Biochemist: What surface does this nanobody cover on its target, a Rieske domain-containing protein from Pseudomonadota?

The target sequence is MTDWTRVADEGDVTEGEPFPTEIDGVEIALYRMEGDILAMGDICTHEHVRLSTGWFEDGRIECPLHQSCFEVRTGKCVPGGPAWQDVPVYAVKIKDGEIYVKASS

The starting nanobody is EVQLVESGGGLVQPGGSLRLSCAASGRTDRIGIMAWYRQAPGKGRELVAGINRHGITGYADSVKGRFTISRDNAKNTLYLQMNSLRPEDTAVYYCAAFRGGRGPKLVLEEELFVYWGQGTLVTVSS

Predicted complex (target, then binder):
Amino acid sequence: MTDWTRVADEGDVTEGEPFPTEIDGVEIALYRMEGDILAMGDICTHEHVRLSTGWFEDGRIECPLHQSCFEVRTGKCVPGGPAWQDVPVYAVKIKDGEIYVKASS
Amino acid sequence: EVQLVESGGGLVQPGGSLRLSCAASGRTDRIGIMAWYRQAPGKGRELVAGINRHGITGYADSVKGRFTISRDNAKNTLYLQMNSLRPEDTAVYYCAAFRGGRGPKLVLEEELFVYWGQGTLVTVSS
């Protein structure tokens, strides 16, 4: 079944500031980049910590604990930190100023 | 490779004041959040106050109105002005920091603080 879940108003997600949310217990973070709204899993694949608490810069989120780094557009793990698994990304749509995410792809 | 060094602790009478400092050195460029924690004898460590790079602050209820946290981002230095001190403020005070929290929201979850100083003792007694 394809379920879209409303997670935020569009204005809640600002450029450069990760927006933590969740769908049915799955932690997800939203990012605004160059006008796009992106959705990526919010749990670091190295340690159980929300990536959205880390340092976001230049399209990458750095985990605050051991500096694992992920590209937010793709979920890809950047080499050089202790994580080696990618983080999932999710489909996003905007309808009537509200953000919807499809947690199962 | 971030080092935090506290100073300013000491013995003070009830009602007195102290100012704590914490100098951060090393790779400090992405330290978005700094905080003071304290640990009284026989108790767990507790948050006292935190501050982000935008100057947004949060305080434990027990110190609100008496303590003021501030930071100098250019000097990578954290301060705690402690006024109207009470015997229950007696504790070892720790400077803590983590890499992250770049945005304006204040994030103070203890498990995120990777960097800790050695502590400075504050004793409030007559």

Structural biologist: It covers strand residues W55, F56, E57, E62 and Q67, helical T53, and loop residues including E17, G54, P64 and L65, mostly through its CDR3. All structures and binding outcomes here are computational estimates, with no measurement behind them. Each variant is built on and compared with the best design so far, called the reference.

Biochemist: Binder R102, in CDR3, lies against target W55 and E57 and hydrogen-bonds to the F56 backbone. What does R102Y do?

Structural biologist: Predicted affinity falls sharply, and no reliable pose emerges. A rigid ring may be unable to reproduce that backbone bond.

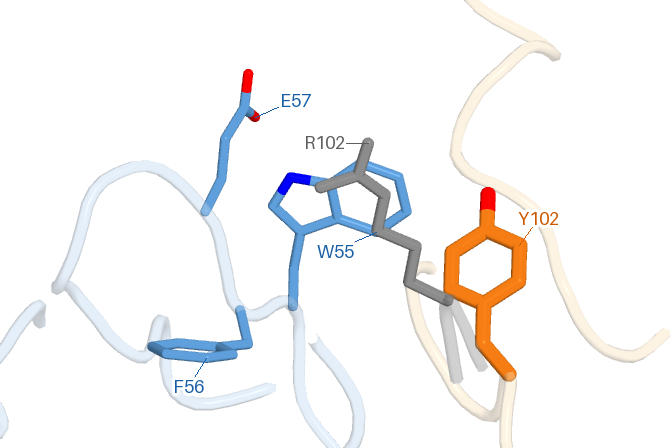
R102Y beside target W55, F56 and E57, with the old side chain gray, the new one orange and target residues blue. These views use one predicted model apiece and draw its polar contacts as dashes; the text counts only contacts that most of the models share.

Biochemist: And R30M+V114W? In CDR1, R30 touches target W55 and forms salt bridges with E57 and E62, while CDR3's V114 meets target L65.

Structural biologist: The modelled interface deteriorates badly, leaving the nanobody's placement uncertain. Methionine cannot form salt bridges and tryptophan may crowd L65, so either could be responsible.

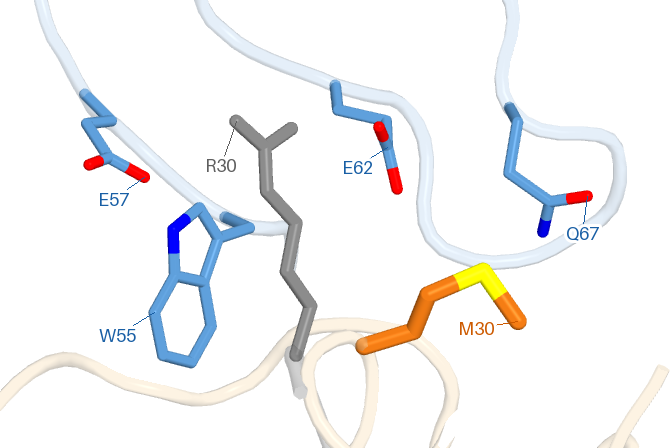
R30M overlaid on the reference pose, with target W55, E57, E62 and Q67.

Biochemist: G32 in CDR1 only grazes target W55. How does G32E fare?

Structural biologist: Predicted binding is greatly reduced, with no dependable pose. Either size or charge could be the obstacle.

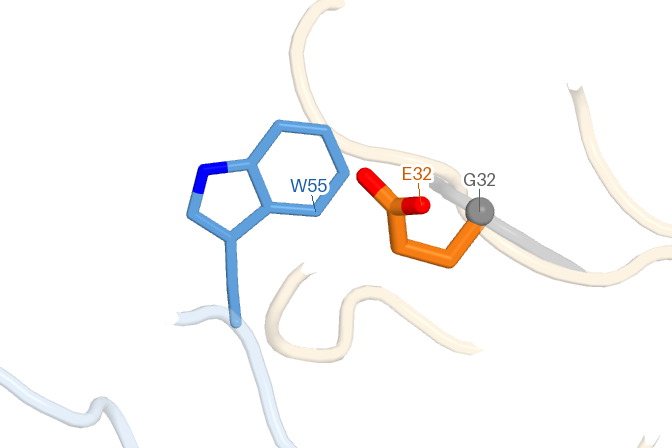
G32E overlaid on the reference pose, beside target W55.

Biochemist: What about G32A, at that same spot by W55?

Structural biologist: It too is predicted to impair binding severely and leaves the pose unresolved. Since even a methyl group is costly, the position probably needs glycine's small size or backbone freedom.

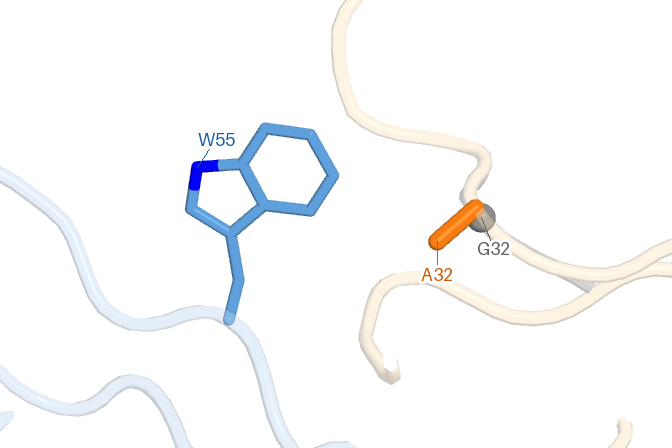
G32A beside target W55.

Biochemist: CDR3's L112 rests on target T53. What happens with L112F?

Structural biologist: Predicted affinity falls. The new contacts are uncertain, but the ring may fit less well than branched leucine.

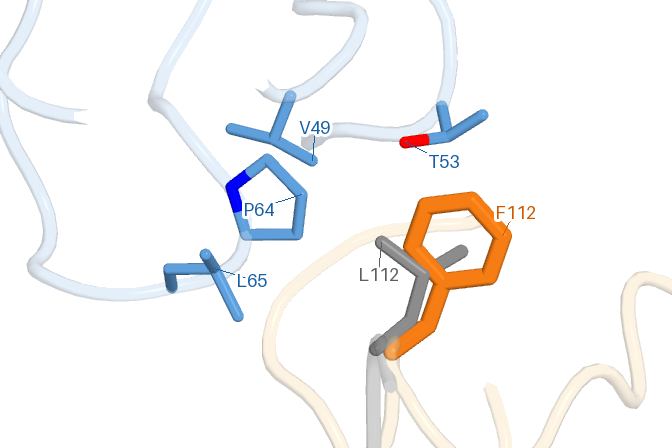
L112F among target V49, T53, P64 and L65.

Biochemist: In CDR3, E109 has no consistent partner, and V114 touches target L65. What of E109D+V114N?

Structural biologist: Predicted binding is much reduced, without a settled pose. I suspect the polar asparagine beside a hydrophobic leucine, though neither change is isolated.

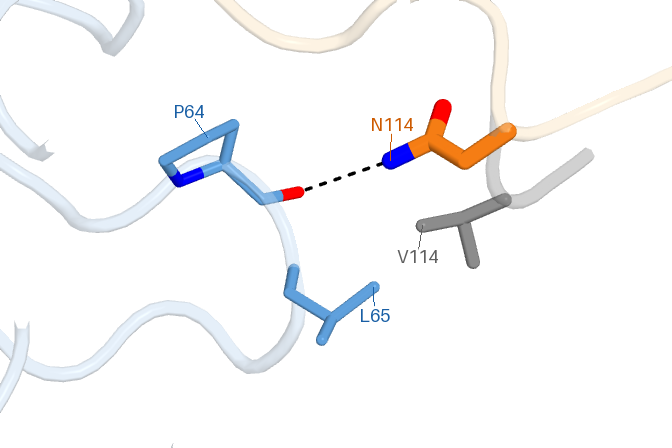
V114N near target P64 and L65.

Biochemist: How about R102I, replacing the arginine that contacts target W55, F56 and E57?

Structural biologist: Predicted affinity falls steeply, and the placement is unreliable. Isoleucine's side chain cannot hydrogen-bond to the F56 backbone, which may explain it.

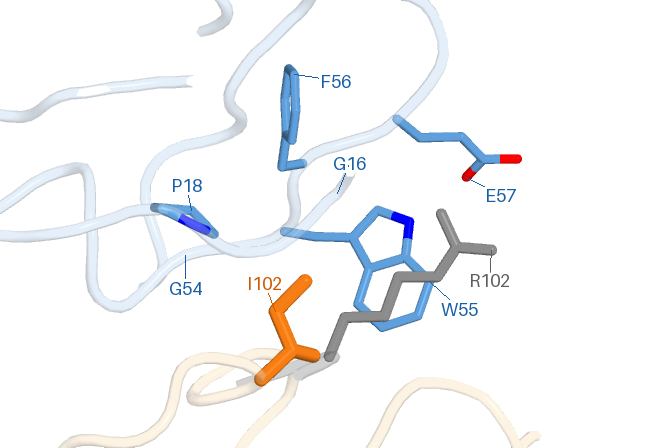
R102I with target G16, P18 and G54 through E57.

Biochemist: R30Y+R53H changes the partner of target E57 and E62 along with a CDR2 arginine. Both lean on target W55. What follows?

Structural biologist: The modelled interface deteriorates greatly, with no clear pose. Losing positive charge near the glutamates is a plausible cause, but the two effects cannot be separated.

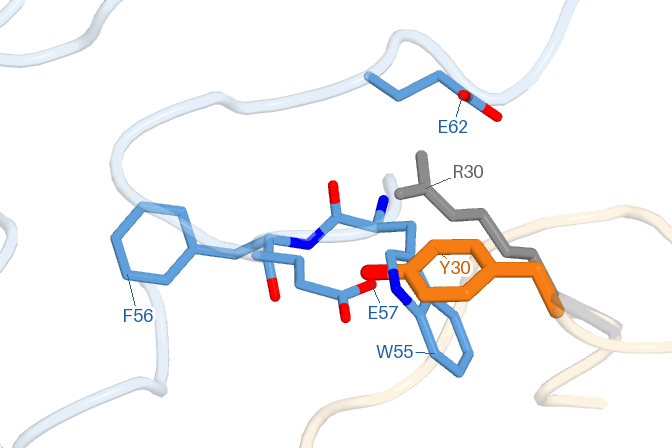
R30Y overlaid on the reference pose, with target W55, F56, E57 and E62.

Biochemist: And R30L+R99Y? Like binder R30, CDR3's R99 pairs with target E62, and it also touches Q67.

Structural biologist: The pair is predicted to impair binding heavily, and no trustworthy pose results. Both salt-bridge partners of E62 are gone, which probably matters.

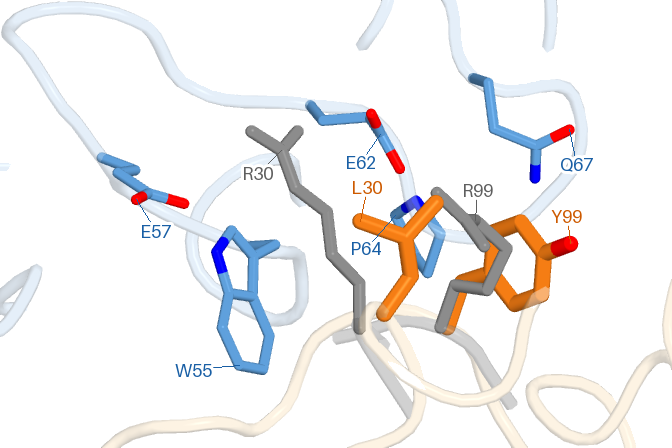
R30L+R99Y overlaid on the reference pose, with target W55, E57, E62, P64 and Q67.

Biochemist: In CDR3, G100 brushes target T53, G54 and W55, and V107 brushes T53. What does G100R+V107I do?

Structural biologist: Predicted affinity falls a long way, and the pose is uncertain. Arginine might displace neighbouring binder G101, whose backbone bonds to those of target T53 and G54, although V107I could contribute.

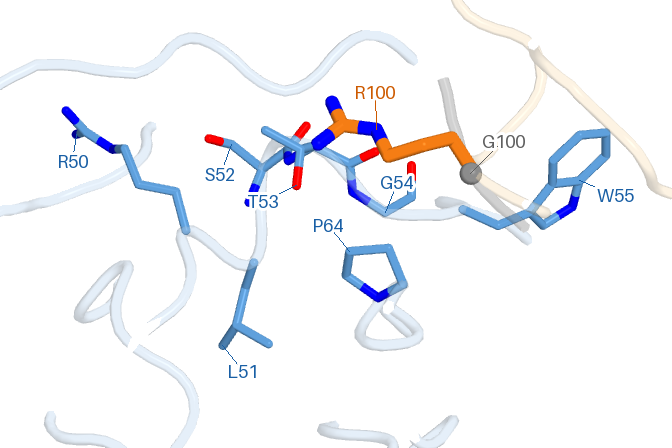
G100R overlaid on the reference pose, with target R50 through W55 and P64.

Biochemist: CDR3's F98 sits against target P64. What about F98R?

Structural biologist: Predicted affinity rises, and this variant becomes the reference. R98 hydrogen-bonds to the target's T53 backbone, while binder R99 gains contact with P64 and a hydrogen bond to Q67. A long hydrogen-bond donor seems to use backbone that phenylalanine cannot.

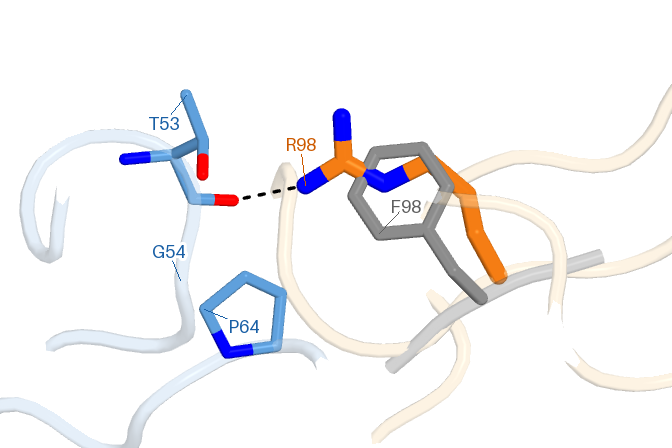
F98R with target T53, G54 and P64.

Biochemist: P104, also in CDR3, lies against target E17. How does P104R fare?

Structural biologist: The modelled interface improves, so the reference now carries F98R+P104R. The new hydrogen bond to E17 comes from R104's backbone. Proline lacks an amide hydrogen, so removing it may matter more than adding charge.

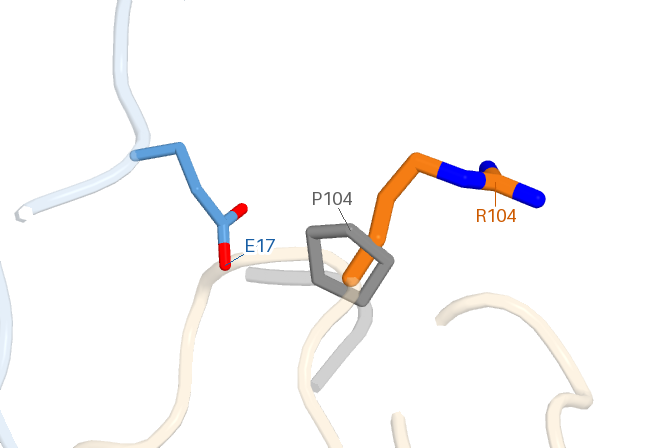
P104R beside target E17.

Biochemist: What of G100Q+G103D? Binder G100 skims target T53 through W55, and binder G103 skims E17.

Structural biologist: Predicted binding is drastically reduced, with no convincing placement. The loop may need its glycines to bend, or aspartate may repel E17.

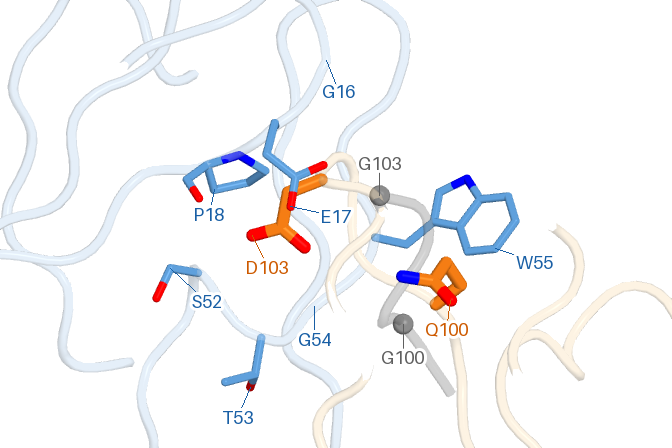
G100Q+G103D overlaid on the reference pose, with target G16 through P18 and S52 through W55.

Biochemist: In this reference, binder L112 lightly touches target V49, T53, P64 and L65. And L112V?

Structural biologist: Predicted affinity falls sharply. V112 rests on L65, and target T53 gains a hydrogen bond from binder R98 and contact with binder V107. Those contacts do not explain so large a loss.

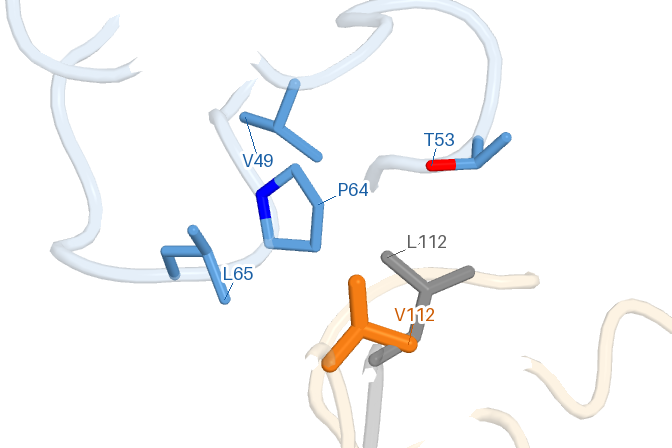
L112V among target V49, T53, P64 and L65.

Biochemist: CDR3's K105 makes glancing contact with target E17, P18, F19 and P20. What does K105Y do?

Structural biologist: It is predicted to impair binding. Tyrosine grazes only E17 and P18, and the cost may lie in removing a positive charge near that glutamate.

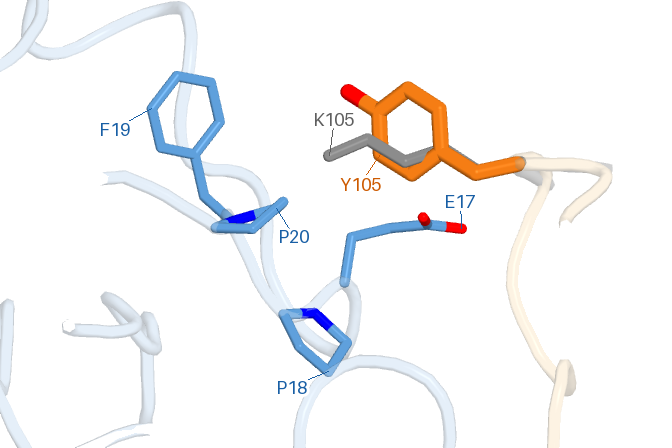
K105Y alongside target E17 through P20.

Biochemist: How about R102N+E111R? Binder R102 contacts target W55, E57 and the F56 backbone, while CDR3's E111 just reaches target L65.

Structural biologist: Predicted binding is improved, and both changes join the reference. N102 gives up E57 but keeps the W55 contact and the F56 hydrogen bond. R111 forms a salt bridge with target E47 and bonds to the H48 backbone. That added anchor may drive the gain, but neither change appears alone.

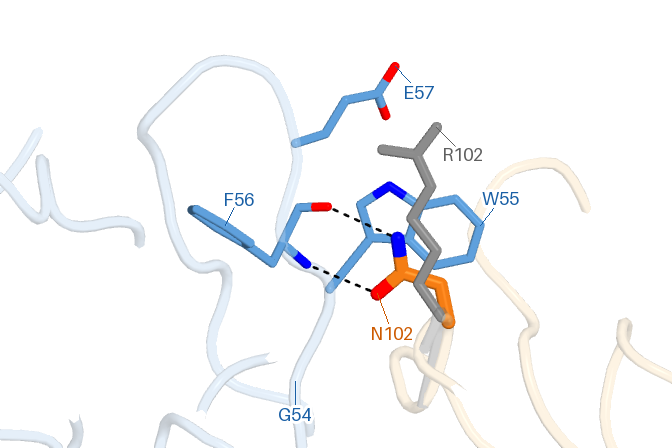
R102N with target G54 through E57.

Biochemist: Binder L112 now nestles against target T53 and P64. What happens with L112W?

Structural biologist: The modelled interface deteriorates. Tryptophan contacts target V49, T53, P64 and L65, but binder R111 loses its bonds to E47 and H48, and binder R98 loses its packing against T53. The bulk apparently disturbs its neighbours.

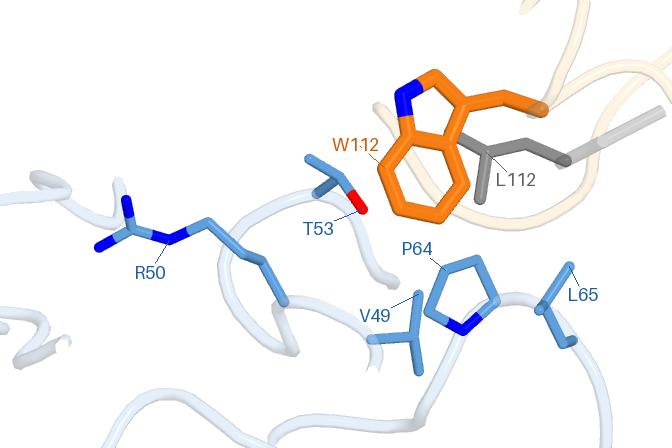
L112W among target V49, R50, T53, P64 and L65.

Biochemist: Which design is best overall?

Structural biologist: It is F98R+R102N+P104R+E111R, with a confidently modelled interface and predicted binding greatly improved over the start.

Its sequence is EVQLVESGGGLVQPGGSLRLSCAASGRTDRIGIMAWYRQAPGKGRELVAGINRHGITGYADSVKGRFTISRDNAKNTLYLQMNSLRPEDTAVYYCAARRGGNGRKLVLEERLFVYWGQGTLVTVSS

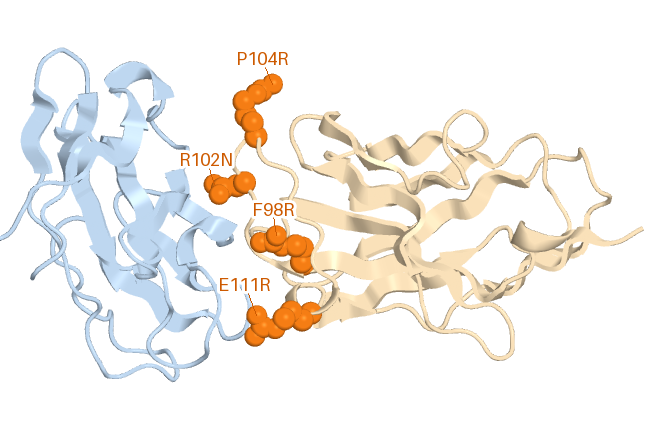
The final complex, with the target pale blue, the binder pale orange and side chains that differ from the start as orange spheres.

Biochemist: So what does this target want from a binder?

Structural biologist: The predictions favor arginines facing its glutamates: binder R30 at E57 and E62, R99 at E62, and R111 at E47. They also favor surrounding target W55 with binder R30, R53 and residue 102, though the evidence for those four arginines comes from paired changes.

Backbone hydrogen bonds are the other theme. Binder R98 and G101 engage the main chain around target T53, and position 102 suits a donor that reaches F56, such as arginine or asparagine, rather than tyrosine or isoleucine. At 104, arginine is favored over proline, probably for its free backbone amide.

Elsewhere on the binder, the predictions favor glycine at 32, lysine at 105 and leucine at 112, where both smaller and aromatic replacements do worse. Less certainly, they favor keeping G100, G103 and V114. They argue against trading the interface arginines for hydrophobic residues, and against bulk that adds contact at the expense of nearby polar bonds.